The binder covers a stretch of beta strands and neighbouring loops on the bacterial small ribosomal subunit protein uS17. This surface is rich in arginine, histidine and tyrosine, and a 90-residue helical minibinder lies across it. Nothing here comes from an experiment: the structures and every effect on binding are computed.

Target sequence: MATEDSATGTERNTRKMREGVVYSAKMDKTAIVEVTRRSRHPQYSKTVQHRARYYVHDEENTLNAGDRVRIAETRPLSKNKRWRLVDVLERAR

Starting binder: PSYYDYLSPYEKDHAKALYKARDKYGLNDESEEEFLDNYGRDGDERERYSQDLIRYLAKKGEVDYSEDEIDNNSFEIQDAADESAYKILQ

Backbone model:
């Protein structure tokens, strides 16, 4: 068992992974996760912050607003839900 | 208040530029108001809007992305679409 190795080479899959903060978890089996990223503005030397919301399947209703999570792209579970919970990185206080 | 109003000033600039660039090529199915609201509300719709533009431009030979790259590199494609939109609107 290689328990101490870093995840070198990764899982080699093409599914997208995101990290974000649960914005809302009021829906049954669905949480809204806000993912923040930074990029450079195409025309200016300025960093811009992008905040986008993703609708995440949470089968056991385990998430609370403020939780930091890792999510993965999956087959569409509904029209607007194509993400699943992979891991809770930090619970909200 | 609309989901668009939640966006930062630069995000608002990106959203408007994307709409206008897509409009130039007849790619929009929604009004500008509906587009901007969806852009703010749903990250998957935001990605789709960008992918549609890049796919169109790739078919025209304006950018060099394969279908797999477009489908699997959503953040890169969003940035590419923003850059392309600003160039188109110059």

Each step changes one or two binder residues and is compared with the parent, the best design up to that point.

What does Ser8Glu do, at a loop serine that only grazes the target's Gln49 and Arg51?

The variant is predicted to bind much more weakly and is dropped. The glutamate forms a salt bridge with target Arg51, while binder Arg41 loses its backbone hydrogen bond to target Tyr55. These contacts do not explain so large a fall, but a new charge pair evidently need not mean a better design.

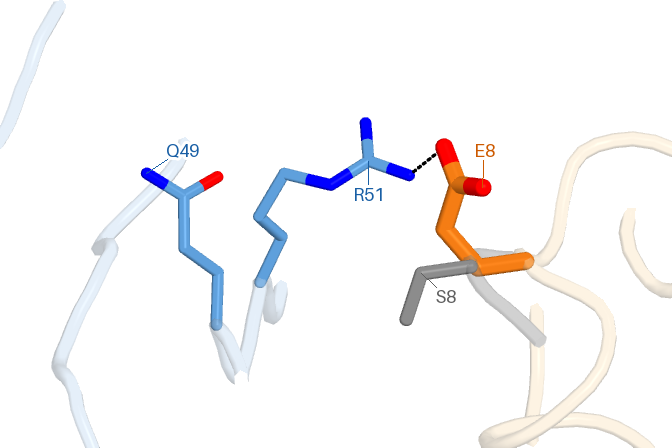
Ser8Glu beside target Gln49 and Arg51, with the old side chain gray, the new one orange and target residues blue. These views use one predicted model apiece and draw its polar contacts as dashes; the text goes by what most predictions agree on, which may be fewer bonds.

How does Asp82Tyr fare, where the aspartate in helix 5 lightly brushes the target's Pro42 and His50?

It outperforms the parent in silico and is carried forward. The tyrosine rests against target His50, and binder Asp13 gains a hydrogen bond to target His41, though contacts with target Arg18 and Arg37 are lost. Shedding a poorly partnered charge may matter as much as adding the ring.

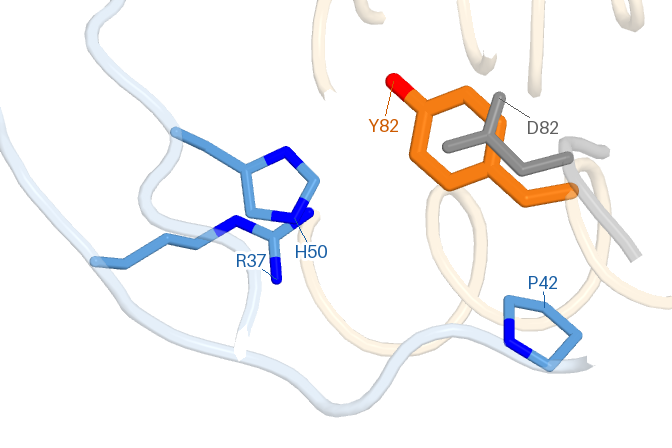
Asp82Tyr with target Arg37, Pro42 and His50.

What about Glu11Gln + Phe75Asp? Glu11 lies against the target's Gln49 and His50 and engages Arg51 by both backbone hydrogen bond and salt bridge, while Phe75 covers target Arg18 and Arg37.

The pair scores far below the parent and is discarded. The binder can no longer be placed reliably on the target, so there are no new contacts to read. Losing a charge at one site and a broad ring at another may both contribute.

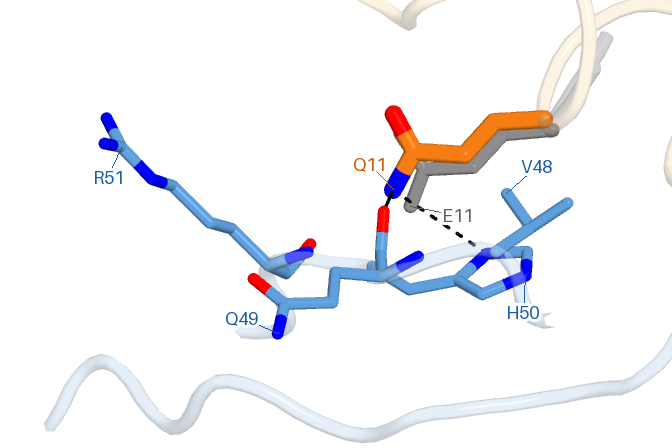
Glu11Gln with target Val48, Gln49, His50 and Arg51.

What comes of His14Ile + Asp42Asn, when His14 leans on the target's His41 and Asp42 only skims target Arg53, Tyr55 and Asn80?

The predicted effect is positive, and this design becomes the parent. Ile14 fits against target His41, Pro42 and Val48, and Asn42 hydrogen-bonds to target Asn80. Binder Glu47 and Gln78 also recover their bonds to target Arg18 and Arg37. A branched hydrocarbon plausibly suits the proline and valine, but neither change is tested alone, so the credit is shared.

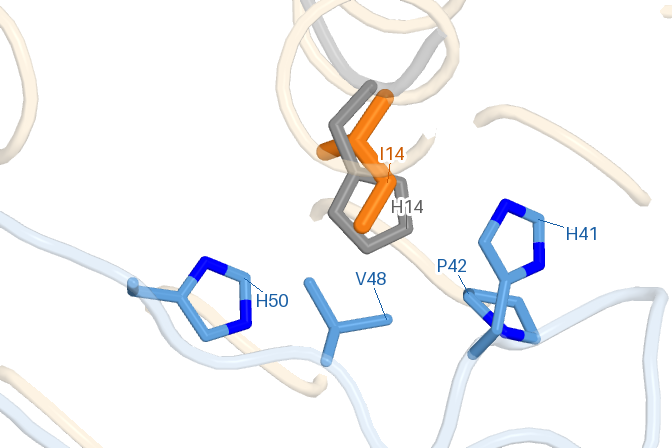
His14Ile with target His41, Pro42, Val48 and His50.

Where does Gln78Phe + Tyr82Phe lead, given that Gln78 hydrogen-bonds to the target's Arg37 and Tyr82 rests on target His50?

It underperforms in silico, and the parent stays. Phe78 only grazes Arg37, and Phe82 leaves His50 for a faint contact with target Pro42. Phenylalanine cannot accept arginine's hydrogen bond as an amide does, which may account for part of the loss.

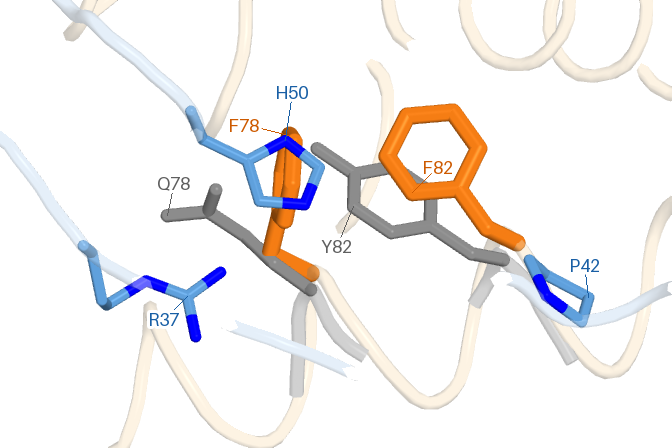
Gln78Phe + Tyr82Phe with target Arg37, Pro42 and His50.

And Ile14Asp + Phe75Tyr? The isoleucine touches the target's His41, Pro42 and Val48, and the phenylalanine covers target Arg18 and Arg37.

Weaker binding is predicted, so both are set aside. Asp14 hydrogen-bonds to target His41 and His50, and Tyr75 keeps the ring contacts while bonding to Arg18. However, binder Asp13, Ser74 and Gln78 lose their hydrogen bonds to target His41, Arg18 and Arg37, respectively. The new polar groups seem largely to displace existing partners, and the nonpolar contact at position 14 is gone.

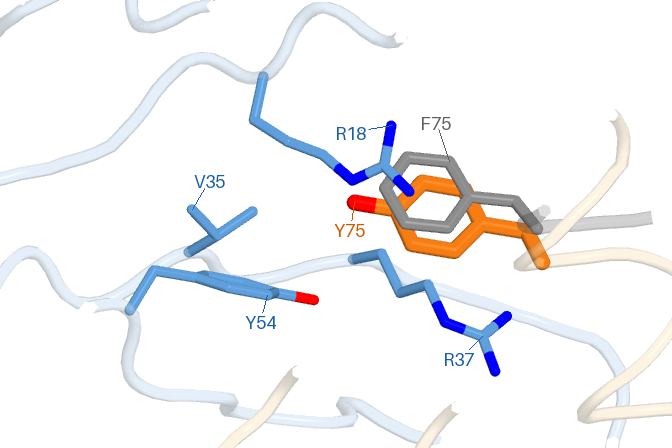
Phe75Tyr with target Arg18, Val35, Arg37 and Tyr54.

What happens with Gln90Asn, at a final residue that has no lasting contact with the target?

It scores level with the parent and is not adopted. The shorter amide just brushes target Gln43, apparently too lightly to matter.

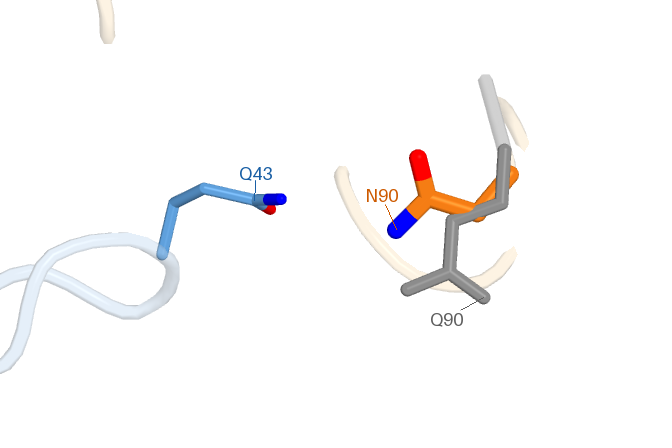
Gln90Asn with target Gln43.

How does helix 3 respond to Gly43Ser + Asp44Glu? Gly43 bonds backbone to backbone with the target's Arg53, while Asp44 lies against target Tyr54 and Arg82 and hydrogen-bonds to Trp83.

The predicted effect is strongly negative, and the pair is dropped. Ser43 bonds to the Arg53 backbone and touches Tyr54, but the pairing of the two backbones is lost. Glu44 keeps Arg82 and Trp83 but leaves Tyr54. Both side chains grow, and the binder probably sits too close to the strand here to accommodate the pair.

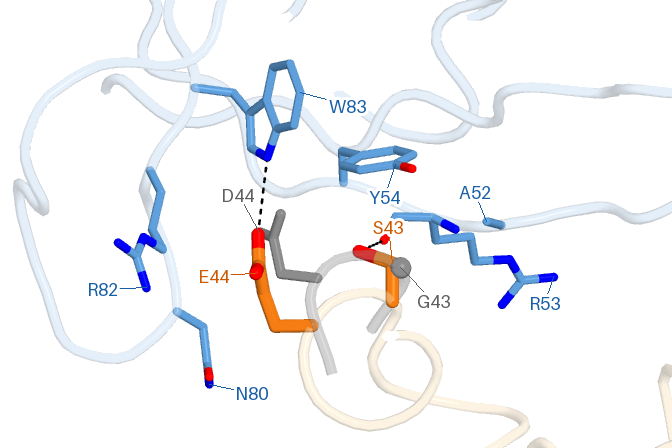
Gly43Ser + Asp44Glu with target Arg53, Tyr54, Arg82 and Trp83.

What follows from Glu11Gln + Arg41Glu, where Glu11 holds the target's Gln49, His50 and Arg51 backbone, and Arg41 bonds through its own backbone to target Tyr55?

This variant scores far below the parent, which is retained. Gln11 keeps only faint contacts, Glu41 merely skims target Arg53, and neighbouring binder Asn42 lets go of target Asn80. Both pairs containing Glu11Gln fall sharply, suggesting that the carboxylate matters beside target Arg51, although the change is never isolated.

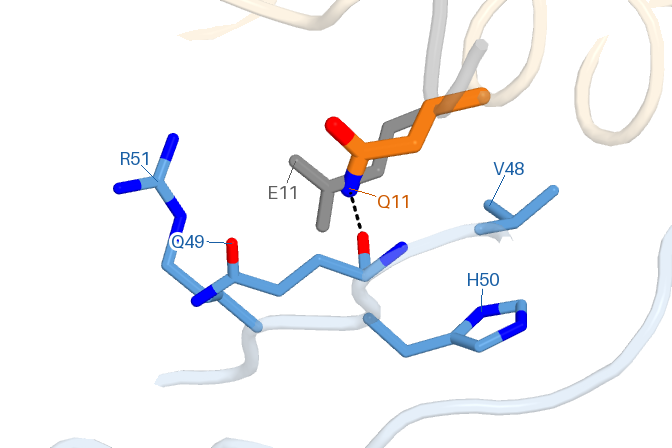
Glu11Gln with target Val48, Gln49, His50 and Arg51.

What is the result of Asp44Glu + Asn72Thr, with Asp44 set among the target's Tyr54, Arg82 and Trp83, and Asn72 just grazing target Lys16?

It is predicted to bind more weakly and is not kept. Thr72 makes no lasting contact. Glu44 again leaves Tyr54, and its longer reach brings it near the target's Glu73. Repulsion between these like charges is a plausible cost.

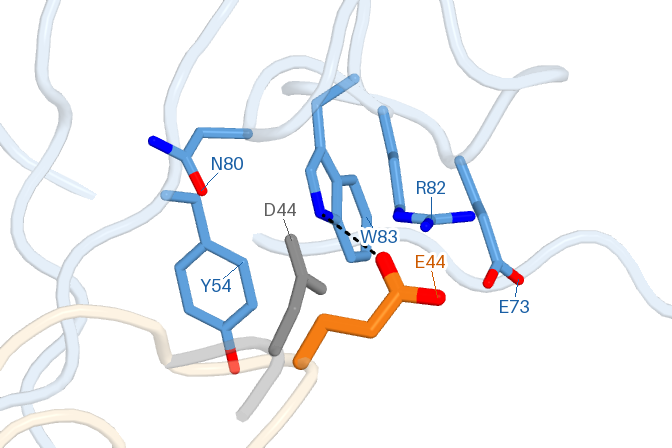
Asp44Glu with target Tyr54, Glu73, Arg82 and Trp83.

What of Tyr6Gln + Tyr10Trp? Tyr6 makes a backbone hydrogen bond to the target's Arg51, and Tyr10 lies against target His41, Tyr44, Lys46 and Val48.

The predicted effect is neutral, so the parent stands. Gln6 bonds instead to target Tyr23 and Arg53, and Trp10 touches the same residues as the tyrosine. That site appears to accept either ring, though the two changes could offset each other.

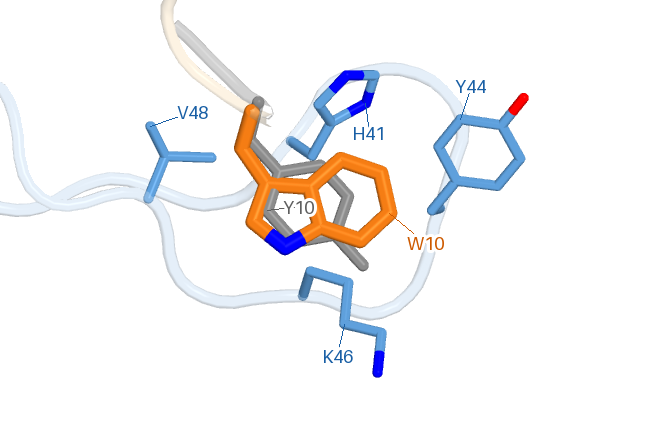
Tyr10Trp with target His41, Tyr44, Lys46 and Val48.

How does Tyr82Ser compare, replacing the ring that rests on the target's His50?

It performs about as well as the parent in silico, and the tyrosine stays. Ser82 only brushes target Pro42, while binder Asp44 gains a salt bridge to the target's Arg82. The ring thus looks dispensable, and the earlier gain may owe more to removing aspartate. This also casts more suspicion on Gln78Phe than on Tyr82Phe in their shared step.

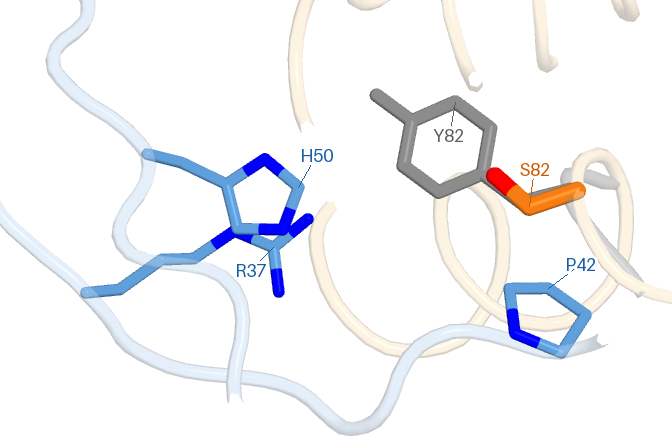
Tyr82Ser with target Arg37, Pro42 and His50.

What does Arg46Phe bring, where the arginine hydrogen-bonds to the backbone of the target's Arg51 and lies against target Ala52?

The design underperforms in silico and is dropped. Phe46 keeps the Ala52 contact but cannot donate the hydrogen bond, and binder Asp44 slips off target Tyr54. Contacts gained elsewhere, including a backbone bond from binder Gly40 to target Arg53, apparently fail to compensate.

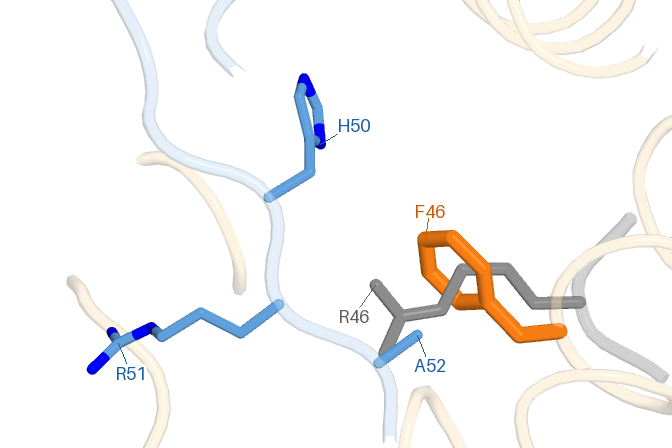
Arg46Phe with target His50, Arg51 and Ala52.

How about Arg41Ala + Asp44Glu, when Arg41's backbone bonds to the target's Tyr55 and Asp44 meets target Tyr54, Arg82 and Trp83?

Much weaker binding is predicted, and the parent remains. Ala41 loses the Tyr55 bond, binder Asn42 loses target Asn80, and Glu44 shifts toward target Lys81, again near target Glu73. Both replacements of Arg41 accompany the same lost bonds, so its side chain may help position this part of the binder, although neither is tried alone.

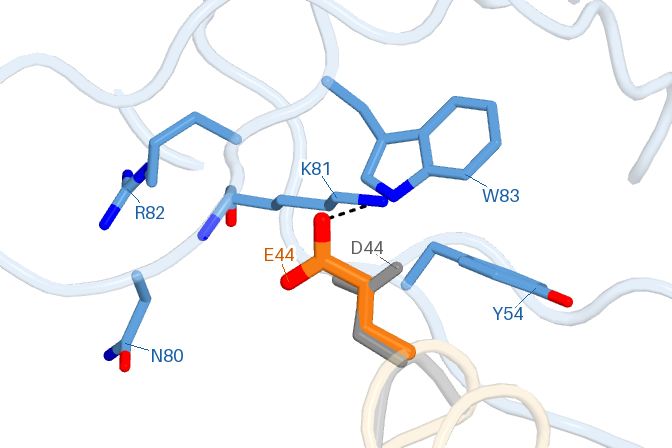
Asp44Glu with target Tyr54, Lys81, Arg82 and Trp83.

What does Gln78Tyr do to the position that hydrogen-bonds with the target's Arg37?

It scores below the parent and is left behind. The tyrosine bonds to target Arg18 instead. Both aromatic replacements give up the Arg37 bond, which suggests that the flexible amide is better placed to reach it.

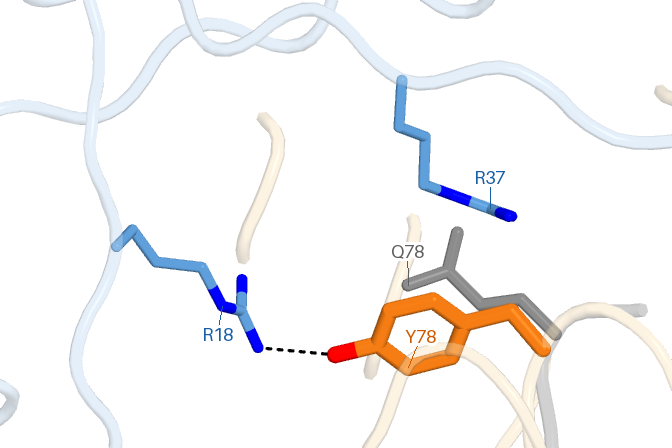
Gln78Tyr with target Arg18 and Arg37.

What happens with Gln90Thr, where the terminal glutamine has no steady partner on the target?

Predicted binding is essentially unchanged, and the glutamine is retained. Threonine finds no partner either, as expected at the fringe of an interface.

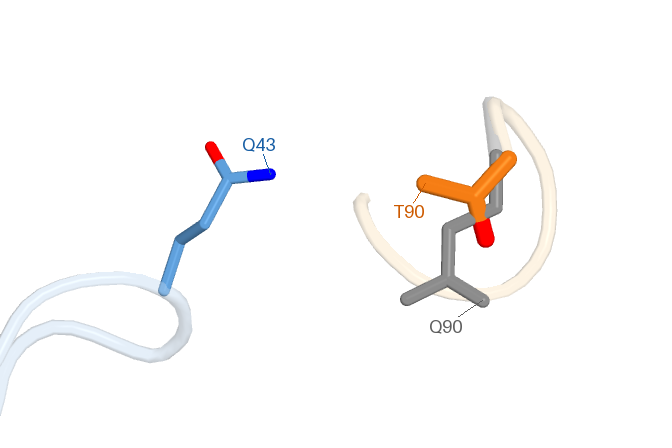
Gln90Thr with target Gln43.

And Asn72Asp + Gln90Asn, with Asn72 grazing the target's Lys16 and Gln90 free of steady contact?

The pair scores on a par with the parent and is not taken up. Asp72 still only skims Lys16, and Asn90 brushes target Gln43. A negative charge near a lysine seems to add little when the contact is so loose.

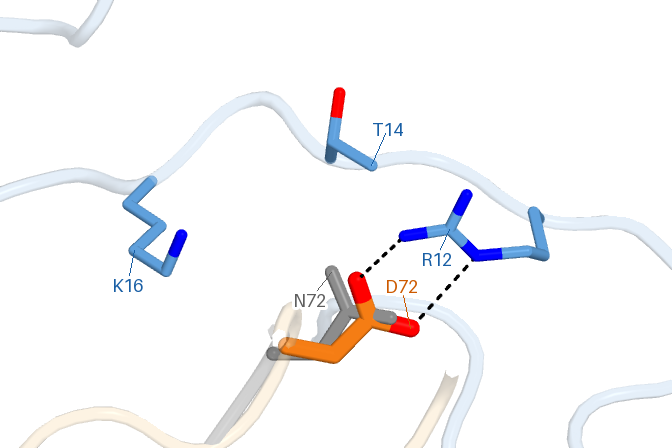
Asn72Asp with target Arg12, Thr14 and Lys16.

Which design is best overall?

It is the one carrying His14Ile + Asp42Asn + Asp82Tyr, which is predicted to bind far more tightly than the starting binder and has a confidently modelled interface.

Final binder: PSYYDYLSPYEKDIAKALYKARDKYGLNDESEEEFLDNYGRNGDERERYSQDLIRYLAKKGEVDYSEDEIDNNSFEIQDAAYESAYKILQ

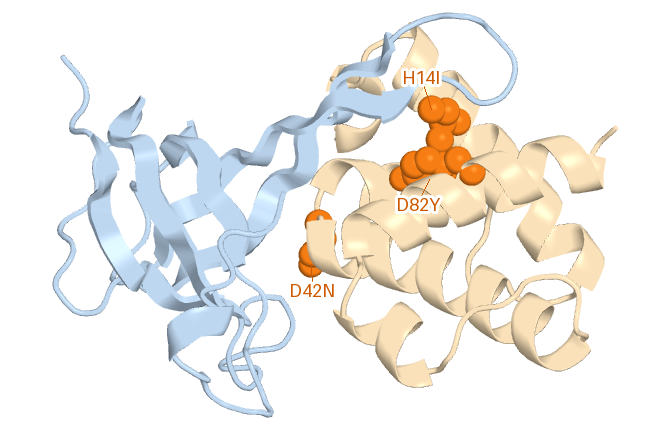
The final complex, with the target pale blue, the binder pale orange and side chains that differ from the start as orange spheres.

What does this target want from a binder?

Along the target strand from Arg51 to Tyr55, the predictions favor a close fit held by backbone hydrogen bonds. Binder Arg46 supplies a side-chain donor, with the clearest evidence. Paired changes also support an acidic Glu11, Arg41, a minimal Gly43 and a short Asp44 that reaches target Trp83 while staying clear of target Glu73.

Around the target's His41, Pro42 and Val48, they favor an aromatic residue at binder position 10 and a nonpolar Ile14, a gain shared with Asn42 beside target Asn80. Position 82 does better in silico with tyrosine or serine than with aspartate. At target Arg18 and Arg37, the favored design offers the ring of Phe75, the amide of Gln78 and the acids Glu47 and Asp79, though those acids are never varied.

The predictions argue against rings at binder positions 46 and 78, longer side chains at 43 and 44, and adding acids merely because the target is basic, as at position 8. The changes tried at positions 72 and 90 offer no predicted gain.